A tyrosine on a helix, with a leucine and several glutamates nearby, is the landmark of this site on the bacterial recombination-associated protein RdgC. The binder is a 113-residue nanobody. However plausible they look, all structures and binding effects here are computed, not measured.

Target sequence: MTVGREFLTWLWFKSEERNGMIRIPGGSESEVVFVRRLVLEAGEGEYAETVVCQGLHADLKEGKEALRQGKKITAARLRMAHDKAEWEFTFKADRFHFQSMKLPSVAESEGEETDREGQILERIYLIEKAAGMMDQLFRSFLDLRLSDGWGNEQTRLQKWIAQANAD

Starting nanobody: EVQLVESGGGVVQPGGSLRLSCVASRITSSLEMVAWYRQTPGNQRDWLATIRGGDEIYYADSVKGRFTVSRDNAKNTVYLQMNSLRPEDTALYYCRDILRLYWGQGTLVTVSS

The predicted pose of the binder on its target:
């Protein structure tokens, strides 16, 4: 079990608790929402018990049930909005790896090399911004995890996991 | 909300200089990356230059050596200094906040005899 799995599980809790509104320093408005797909695992290697939750709403019920069974989130599809920019990507907990990232729109260009350079610079910045925001969220988690306040936060997290989420 | 305003455009003879300004109505961390573009009628916008963070500045080959970007954080302003202007530099010039996806209204630069 890595700290990244604890982080993603906690992040899902905070997202659900706050209806997606999570503060990321340096912006006027931030949103982090778990969408479409969750992967939860318990155990190690080939012996790991894995649950994959896909789709809307039903994922929440199955995901929380897996959490009640002691599984942790190992991968999640996230939608993250900061100011007017929106990203969507799969985040892998064990190595903090991003997959299938959809970037905010960049300036349109019809394909000259000079225009292409500008687009590349924008894409690099947007990728680095998303990674930086996830790092800031992880640092916030670590600060809390190592603080006197963790006991209370963990109690709230366990209570949230135990609660039935019937529609 | 942030609004970007370009200014400093005008009419100048070939070989002349102009300095454009891009001013944000509010200070935000989202102005970490600002790019300049220009557009002629009937054509797409062309990228000119980008300033990122402190002093990371990049230029398109077509303007390298003639245009210089700078920033004044106290005034929340990014500048485009244009030297050795040519008739093909005639265009509507825009600045863009990369994170907020804003375009300014543009400022017109005309280079003609």
């Amino acid at each position: 079990m890595t700290v990244g799995r604890e982080f993603l599980t906690w992040l899902w809790f905070k997202s659900e608790e706050r209806n997606g509104m999570i503060r990321i320093p340096g912006g006027s408005e931030s949103e982090v929402v778990f969408v479409r797909r969750l992967v939860l695992e318990a155990g190690e290697g080939e012996y790991a018990e894995t649950v994959v939750c896909q789709g809307l709403h039903a994922d929440l019920k199955e995901g929380k049930e897996a959490l009640r069974q002691g599984k942790k989130i190992t991968a999640a599809r996230l939608r993250m909005a900061h100011d007017k920019a929106e990203w969507e990507f799969t985040f892998k907990a064990d190595r903090f790896h991003f997959q299938s990232m959809k970037l905010p729109s960049v300036a349109e260009s019809e394909g000259e090399e000079t225009d292409r350079e500008g687009q590349i610079l924008e894409r690099i910045y947007l990728i680095e911004k998303a990674a930086g925001m996830m790092d800031q969220l992880f640092r916030s988690f670590l600060d809390l995890r190592l603080s006197d306040g963790w006991g209370n936060e963990q109690t709230r997290l366990q209570k949230w996991i135990a609660q039935a989420n019937a529609d | 909300e942030v609004q970007l305003v370009e200014s400093g455009g005008g009419v100048v003879q070939p070989g002349g200089s102009l300095r454009l300004s891009c001013v944000a109505s509010r200070i935000t961390s989202s102005l970490e990356m600002v790019a300049w573009y220009r557009q002629t009628p009937g054509n797409q916008r062309d990228w000119l230059a980008t300033i990122r963070g402190g002093d990371e500045i990049y230029y398109a080959d077509s303007v390298k050596g003639r245009f210089t970007v700078s920033r004044d954080n106290a005034k929340n302003t990014v500048y485009l200094q244009m030297n050795s202007l040519r008739p093909e530099d005639t265009a509507l010039y825009y600045c863009r906040d990369i994170l907020r996806l804003y375009w300014g209204q543009g400022t017109l630069v005309t280079v003609s005899s």

Numbering runs sequentially along each chain, not by an antibody scheme. Initially, binder Met33, Arg52 and Ile98 surround that tyrosine, target Tyr125. Binder Arg52, Arg96 and Arg100 form salt bridges with target Glu128, Glu122 and Asp83, respectively. Each candidate is built on, and compared with, the baseline: the best design so far.

## Candidate 1

Problem: What verdict would you give M33R for predicted binding?

Solution: Unfavourable; predicted binding drops sharply. In CDR1, Met33 rests against target Leu121 and Tyr125. Arginine probably forces a charge onto this nonpolar patch, though the candidate has no reliable pose to confirm it. The baseline stays.

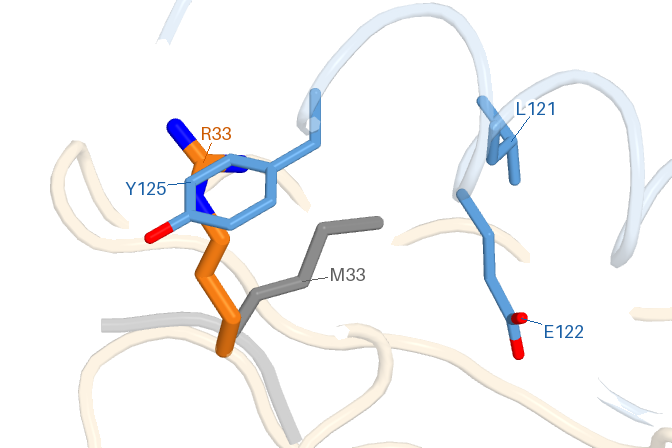
M33R overlaid on the baseline pose, with the old side chain gray, the new one orange, and target Leu121, Glu122 and Tyr125 blue. These views use one predicted model apiece and draw its polar contacts as dashes; some don't hold up in repeat predictions, and the text doesn't count them.

## Candidate 2

Problem: Good or bad for predicted binding: I98Y with L99Q?

Solution: Bad, as modelled, so neither is kept. In CDR3, Ile98 lies against target Glu122 and Tyr125, and binder Leu99 against target Trp87 and Lys129. The new contacts are uncertain. Tyrosine may crowd the helix, but the two effects cannot be separated.

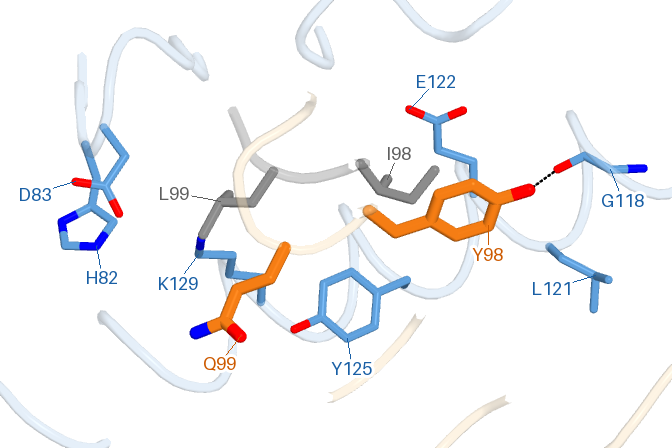
I98Y and L99Q, with target residues including Glu122, Tyr125 and Lys129.

## Candidate 3

Problem: Does R96N with I98V improve predicted binding?

Solution: No, it makes predicted binding much worse, and the pair is dropped. No dependable pose emerges. Short, neutral asparagine cannot reproduce the salt bridge from CDR3 Arg96 to target Glu122, a plausible cost, although this candidate isolates neither change.

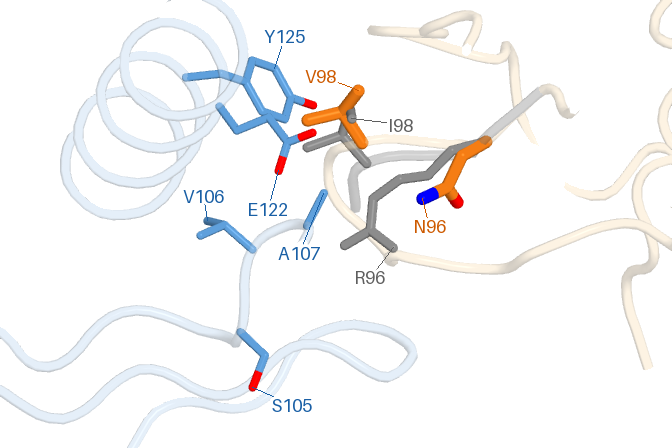
R96N and I98V overlaid on the baseline pose, near target Ala107, Glu122 and Tyr125.

## Candidate 4

Problem: Would you expect R100E to make this a weaker binder?

Solution: Yes, a far weaker one in the prediction, so the baseline holds. CDR3 Arg100 pairs with target Asp83. Glutamate would replace that attraction with repulsion, a likely explanation even though the candidate cannot be placed with confidence.

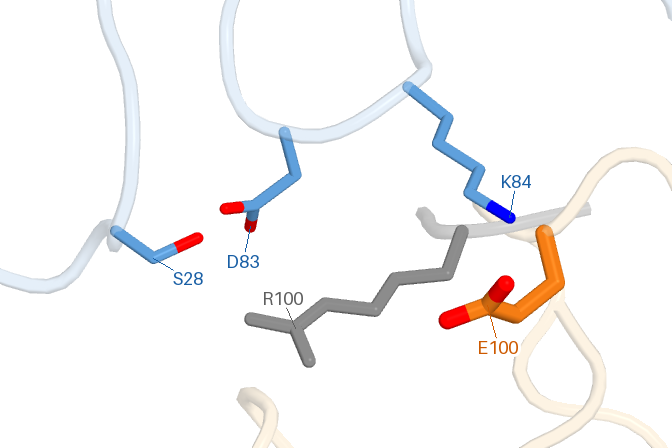
R100E overlaid on the baseline pose, near target Ser28, Asp83 and Lys84.

## Candidate 5

Problem: How do L99G and R100G together affect computed affinity?

Solution: Computed affinity increases, and this becomes the baseline. Binder Gly99 trades leucine's packing on target Trp87 and Lys129 for a backbone hydrogen bond to Lys129. Binder Gly100 only grazes target Asp83 and Lys84, giving up the salt bridge, and binder Tyr102 loses its hydrogen bond to Lys84.

Contacts alone hardly explain the gain. Glycine allows backbone angles that other residues resist, so CDR3 may settle more comfortably. Neither change can take sole credit.

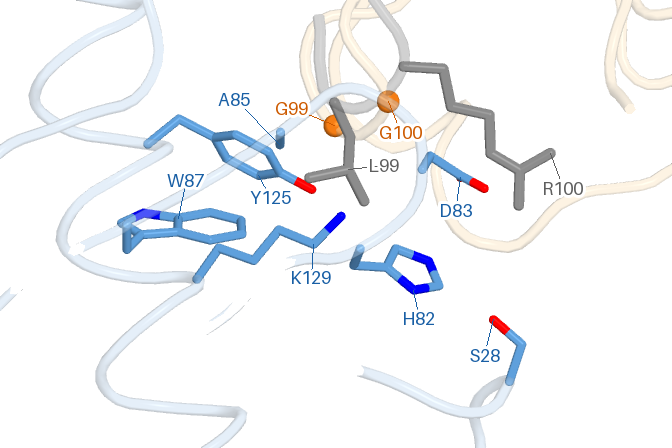
L99G and R100G, with target residues including Asp83, Trp87 and Lys129.

## Candidate 6

Problem: What is your verdict on R96T for modelled binding?

Solution: Unfavourable; modelled binding goes down, and Arg96 stays. This arginine touches target Ala107 and forms a salt bridge with Glu122, whereas threonine holds no lasting contact, probably for lack of reach. Binder Ile98 and Leu101 pick up target Val106, but binder Trp47 leaves target Leu121 and the Gly99 hydrogen bond disappears.

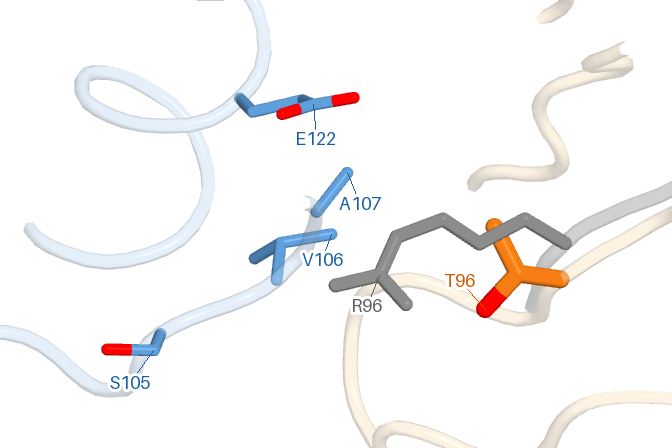
R96T beside target Ser105, Val106, Ala107 and Glu122.

## Candidate 7

Problem: Is T50K good or bad for predicted binding?

Solution: Very bad, by the prediction, and it is discarded. Thr50 in CDR2 only brushes target Leu121. The candidate has no trustworthy pose, but a long, charged lysine plausibly fits poorly beside that leucine. Light contact need not mean spare room.

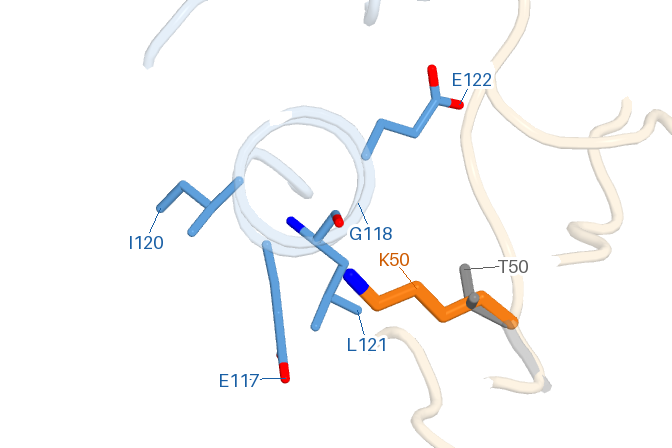
T50K overlaid on the baseline pose, near target Glu117, Leu121 and Glu122.

## Candidate 8

Problem: Does I98V alone improve predicted binding?

Solution: Yes, predicted binding improves, and Val98 joins the baseline. Valine, one carbon smaller, keeps isoleucine's contacts with target Glu122 and Tyr125, while binder Leu101 now reaches target Leu126. The trim may let the loop nestle closer. The same change was in candidate 3, so a losing pair does not condemn both its members.

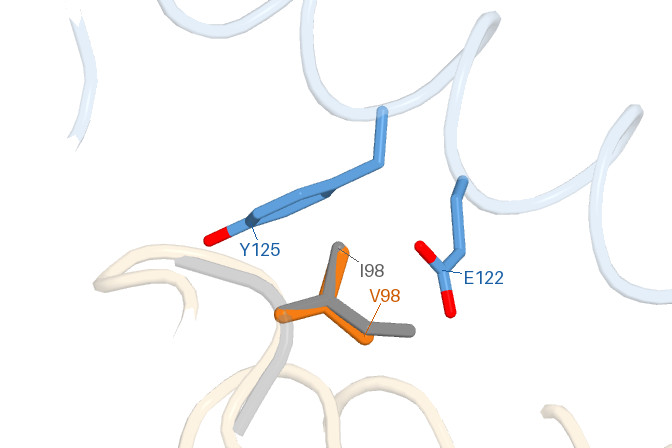
I98V beside target Glu122 and Tyr125.

## Candidate 9

Problem: Might R52Y with L101W make a weaker binder in the model?

Solution: Yes, a much weaker one as modelled, and neither is kept. CDR2 Arg52 lies on target Tyr125 and pairs with Glu128; CDR3 Leu101 sits among target Lys84, Ala85, Pro104 and Leu126. The candidate's placement is unresolved. Losing the charge, adding tryptophan's bulk, or both could be responsible.

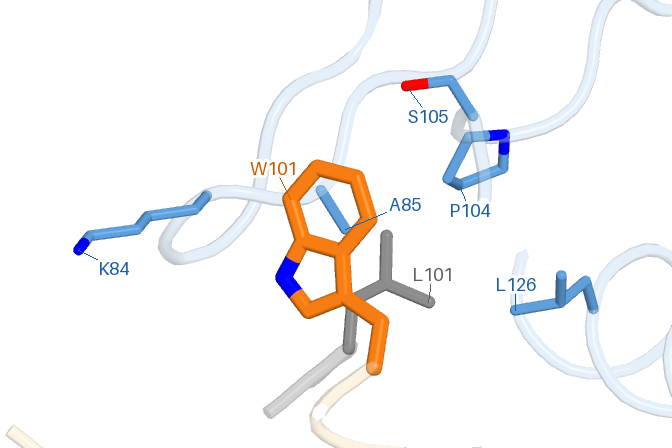
L101W among target Lys84, Ala85, Pro104, Ser105 and Leu126.

## Candidate 10

Problem: What effect does V98N have on computed affinity?

Solution: Computed affinity decreases, so Val98 remains. Asparagine still touches target Glu122 but loses Tyr125, suggesting that a polar amide suits the ring less well than valine's methyl groups do. Binder Arg96, Leu101 and Tyr102 also shed packing contacts, although Thr50 now meets target Leu121.

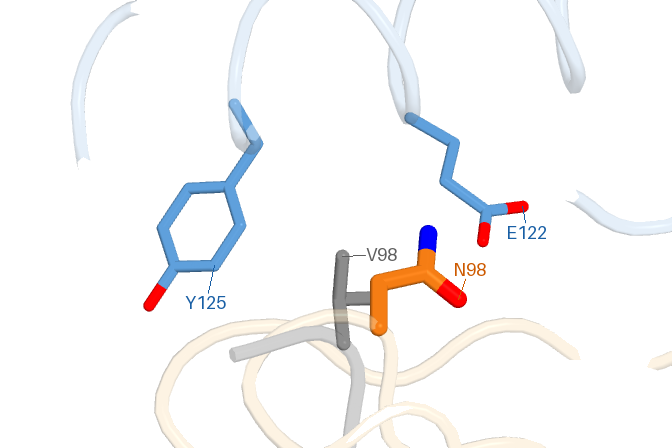
V98N beside target Glu122 and Tyr125.

## Candidate 11

Problem: What verdict would you give Y59R for predicted binding?

Solution: Neutral; predicted binding is about flat, and the baseline stands. Either side chain at this CDR2 position merely skims target Glu117, so the added charge finds no salt bridge. Hydrogen bonds appear from binder Gly100 to target Lys84 and from binder Tyr102 to target Asp83, without evident benefit.

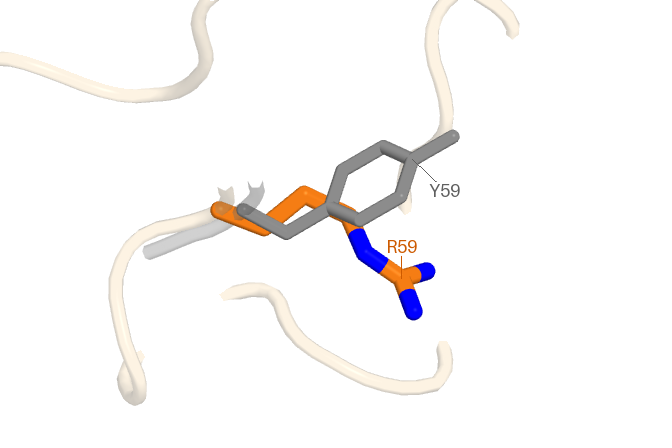
Y59R, with no target residue near enough to draw.

## Candidate 12

Problem: Good or bad for modelled binding: R96H with L101D?

Solution: Neither, as modelled, and the pair is not adopted. Binder His96 scarcely reaches target Glu122, losing the salt bridge. Binder Asp101 keeps target Lys84 and Ala85 but releases Pro104 and Leu126.

New contacts may compensate: binder Met33 meets target Glu122, binder Val98 meets target Leu126, and binder Gly100 hydrogen-bonds to the target's Lys84 backbone. In this combination, Arg96 appears replaceable.

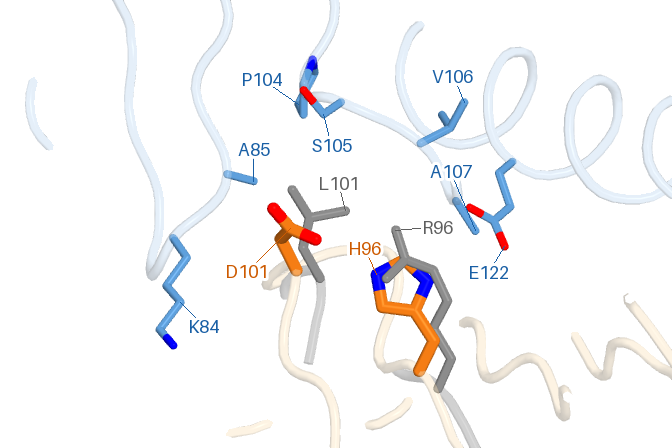
R96H and L101D, with target residues including Lys84, Ala85 and Glu122.

## Candidate 13

Problem: Does Y59G improve predicted binding?

Solution: No, the prediction is roughly neutral, and Tyr59 stays. Glycine, like tyrosine, makes only marginal contact with target Glu117, and the backbone bond between binder Gly100 and target Lys84 appears again. Removing a whole ring at little cost suggests that this side chain is peripheral.

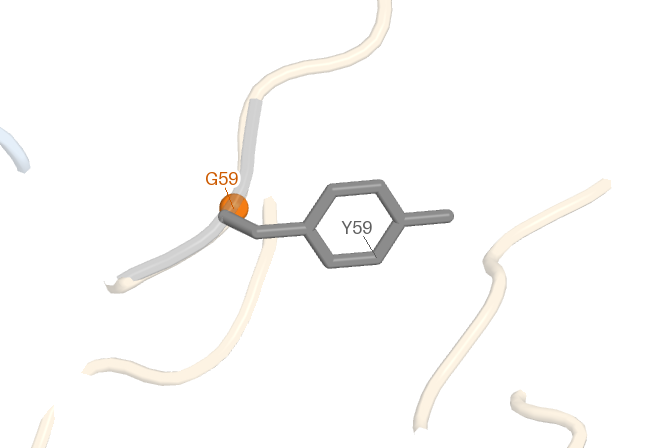
Y59G, with no target residue within drawing distance.

## Candidate 14

Problem: Can you tell whether V98K gives a weaker predicted binder?

Solution: Yes, it is predicted to be far weaker, and is set aside. No convincing pose is found. Although target Glu122 offers an opposite charge, binder Val98 also lies against target Tyr125, and this spot probably accommodates neither lysine's length nor its polarity.

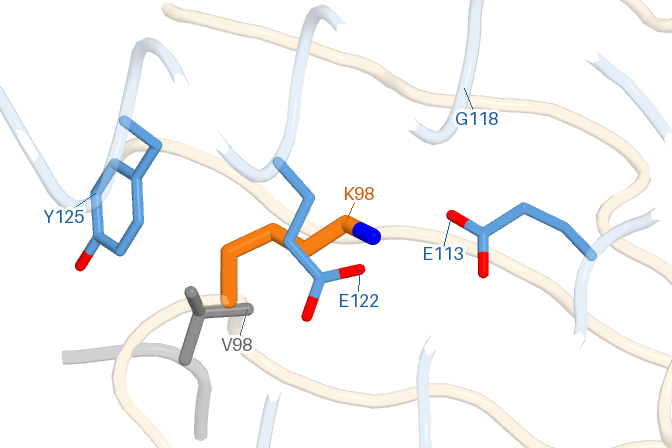
V98K with target Glu113, Gly118, Glu122 and Tyr125.

## Candidate 15

Problem: How would you rate the effect of Y59N with L101I on computed affinity?

Solution: There is no discernible effect on computed affinity, so the baseline is unchanged. Binder Asn59 stays at the fringe of target Glu117. Binder Ile101 preserves leucine's contacts, reasonably for a similarly nonpolar isomer. Binder Arg96 gains a hydrogen bond to the target's Ser105 backbone, and binder Val98 touches target Leu126, to no clear advantage.

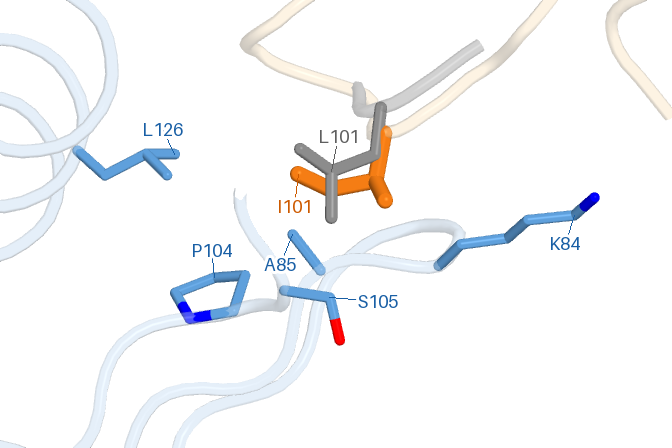
L101I among target Lys84, Ala85, Pro104, Ser105 and Leu126.

## Candidate 16

Problem: What is your verdict on L101Q for predicted binding?

Solution: Favourable; predicted binding goes up, and the change is kept. Glutamine gives up target Leu126 but retains Lys84, Ala85 and Pro104, and adds a hydrogen bond to the Ser105 backbone. Its methylene groups can pack while its amide serves a polar partner.

Binder Arg96, Val98 and Gly100 also gain contacts with target Ser105, Leu126 and Lys84, respectively. Each of these occurs in neutral candidates too, so glutamine's own hydrogen bond is the likelier reason.

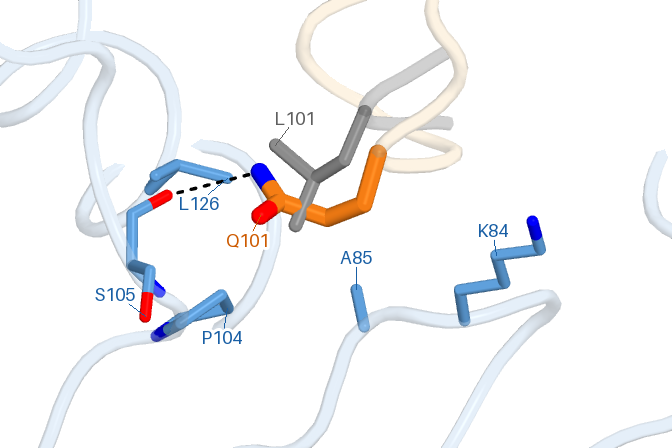
L101Q among target Lys84, Ala85, Pro104, Ser105 and Leu126.

## What the target wants

Candidate 16 is the best design overall, carrying I98V, L99G, R100G and L101Q. It is predicted to bind far better than the starting nanobody, with moderate confidence in the modelled interface.

Final nanobody: EVQLVESGGGVVQPGGSLRLSCVASRITSSLEMVAWYRQTPGNQRDWLATIRGGDEIYYADSVKGRFTVSRDNAKNTVYLQMNSLRPEDTALYYCRDVGGQYWGQGTLVTVSS

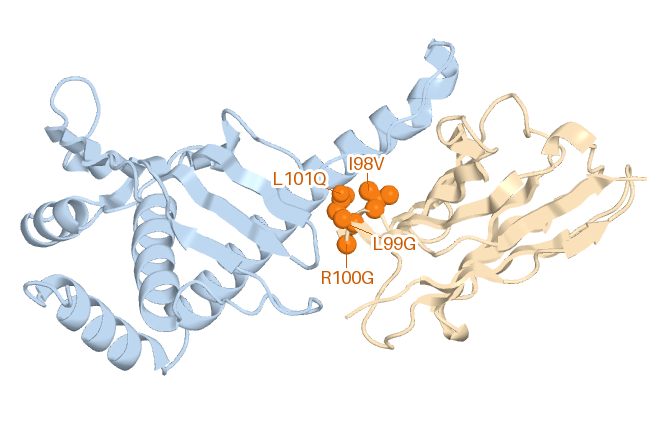
The final complex, with the target pale blue, the binder pale orange and the changed side chains as orange spheres.

The predictions favour nonpolar cover for target Leu121 and Tyr125, supplied by binder Met33, Trp47, Tyr58 and a small hydrophobic residue at 98, where valine does best of those tried. Around this patch, binder Arg96 and Tyr37 engage target Glu122, and binder Arg52 pairs with target Glu128. The roles of Tyr37, Trp47 and Tyr58 rest on contacts alone, and Arg52 is never changed by itself. In CDR3, the predictions prefer glycines together at 99 and 100, followed by a glutamine that reaches the target backbone. Binder position 59 tolerates varied side chains.

The predictions discourage long, positive side chains at binder positions 33, 50 and 98, however acidic the target helix looks. They also weigh against asparagine at 98, glutamate at 100 facing target Asp83, and shortening binder Arg96 without compensating contacts.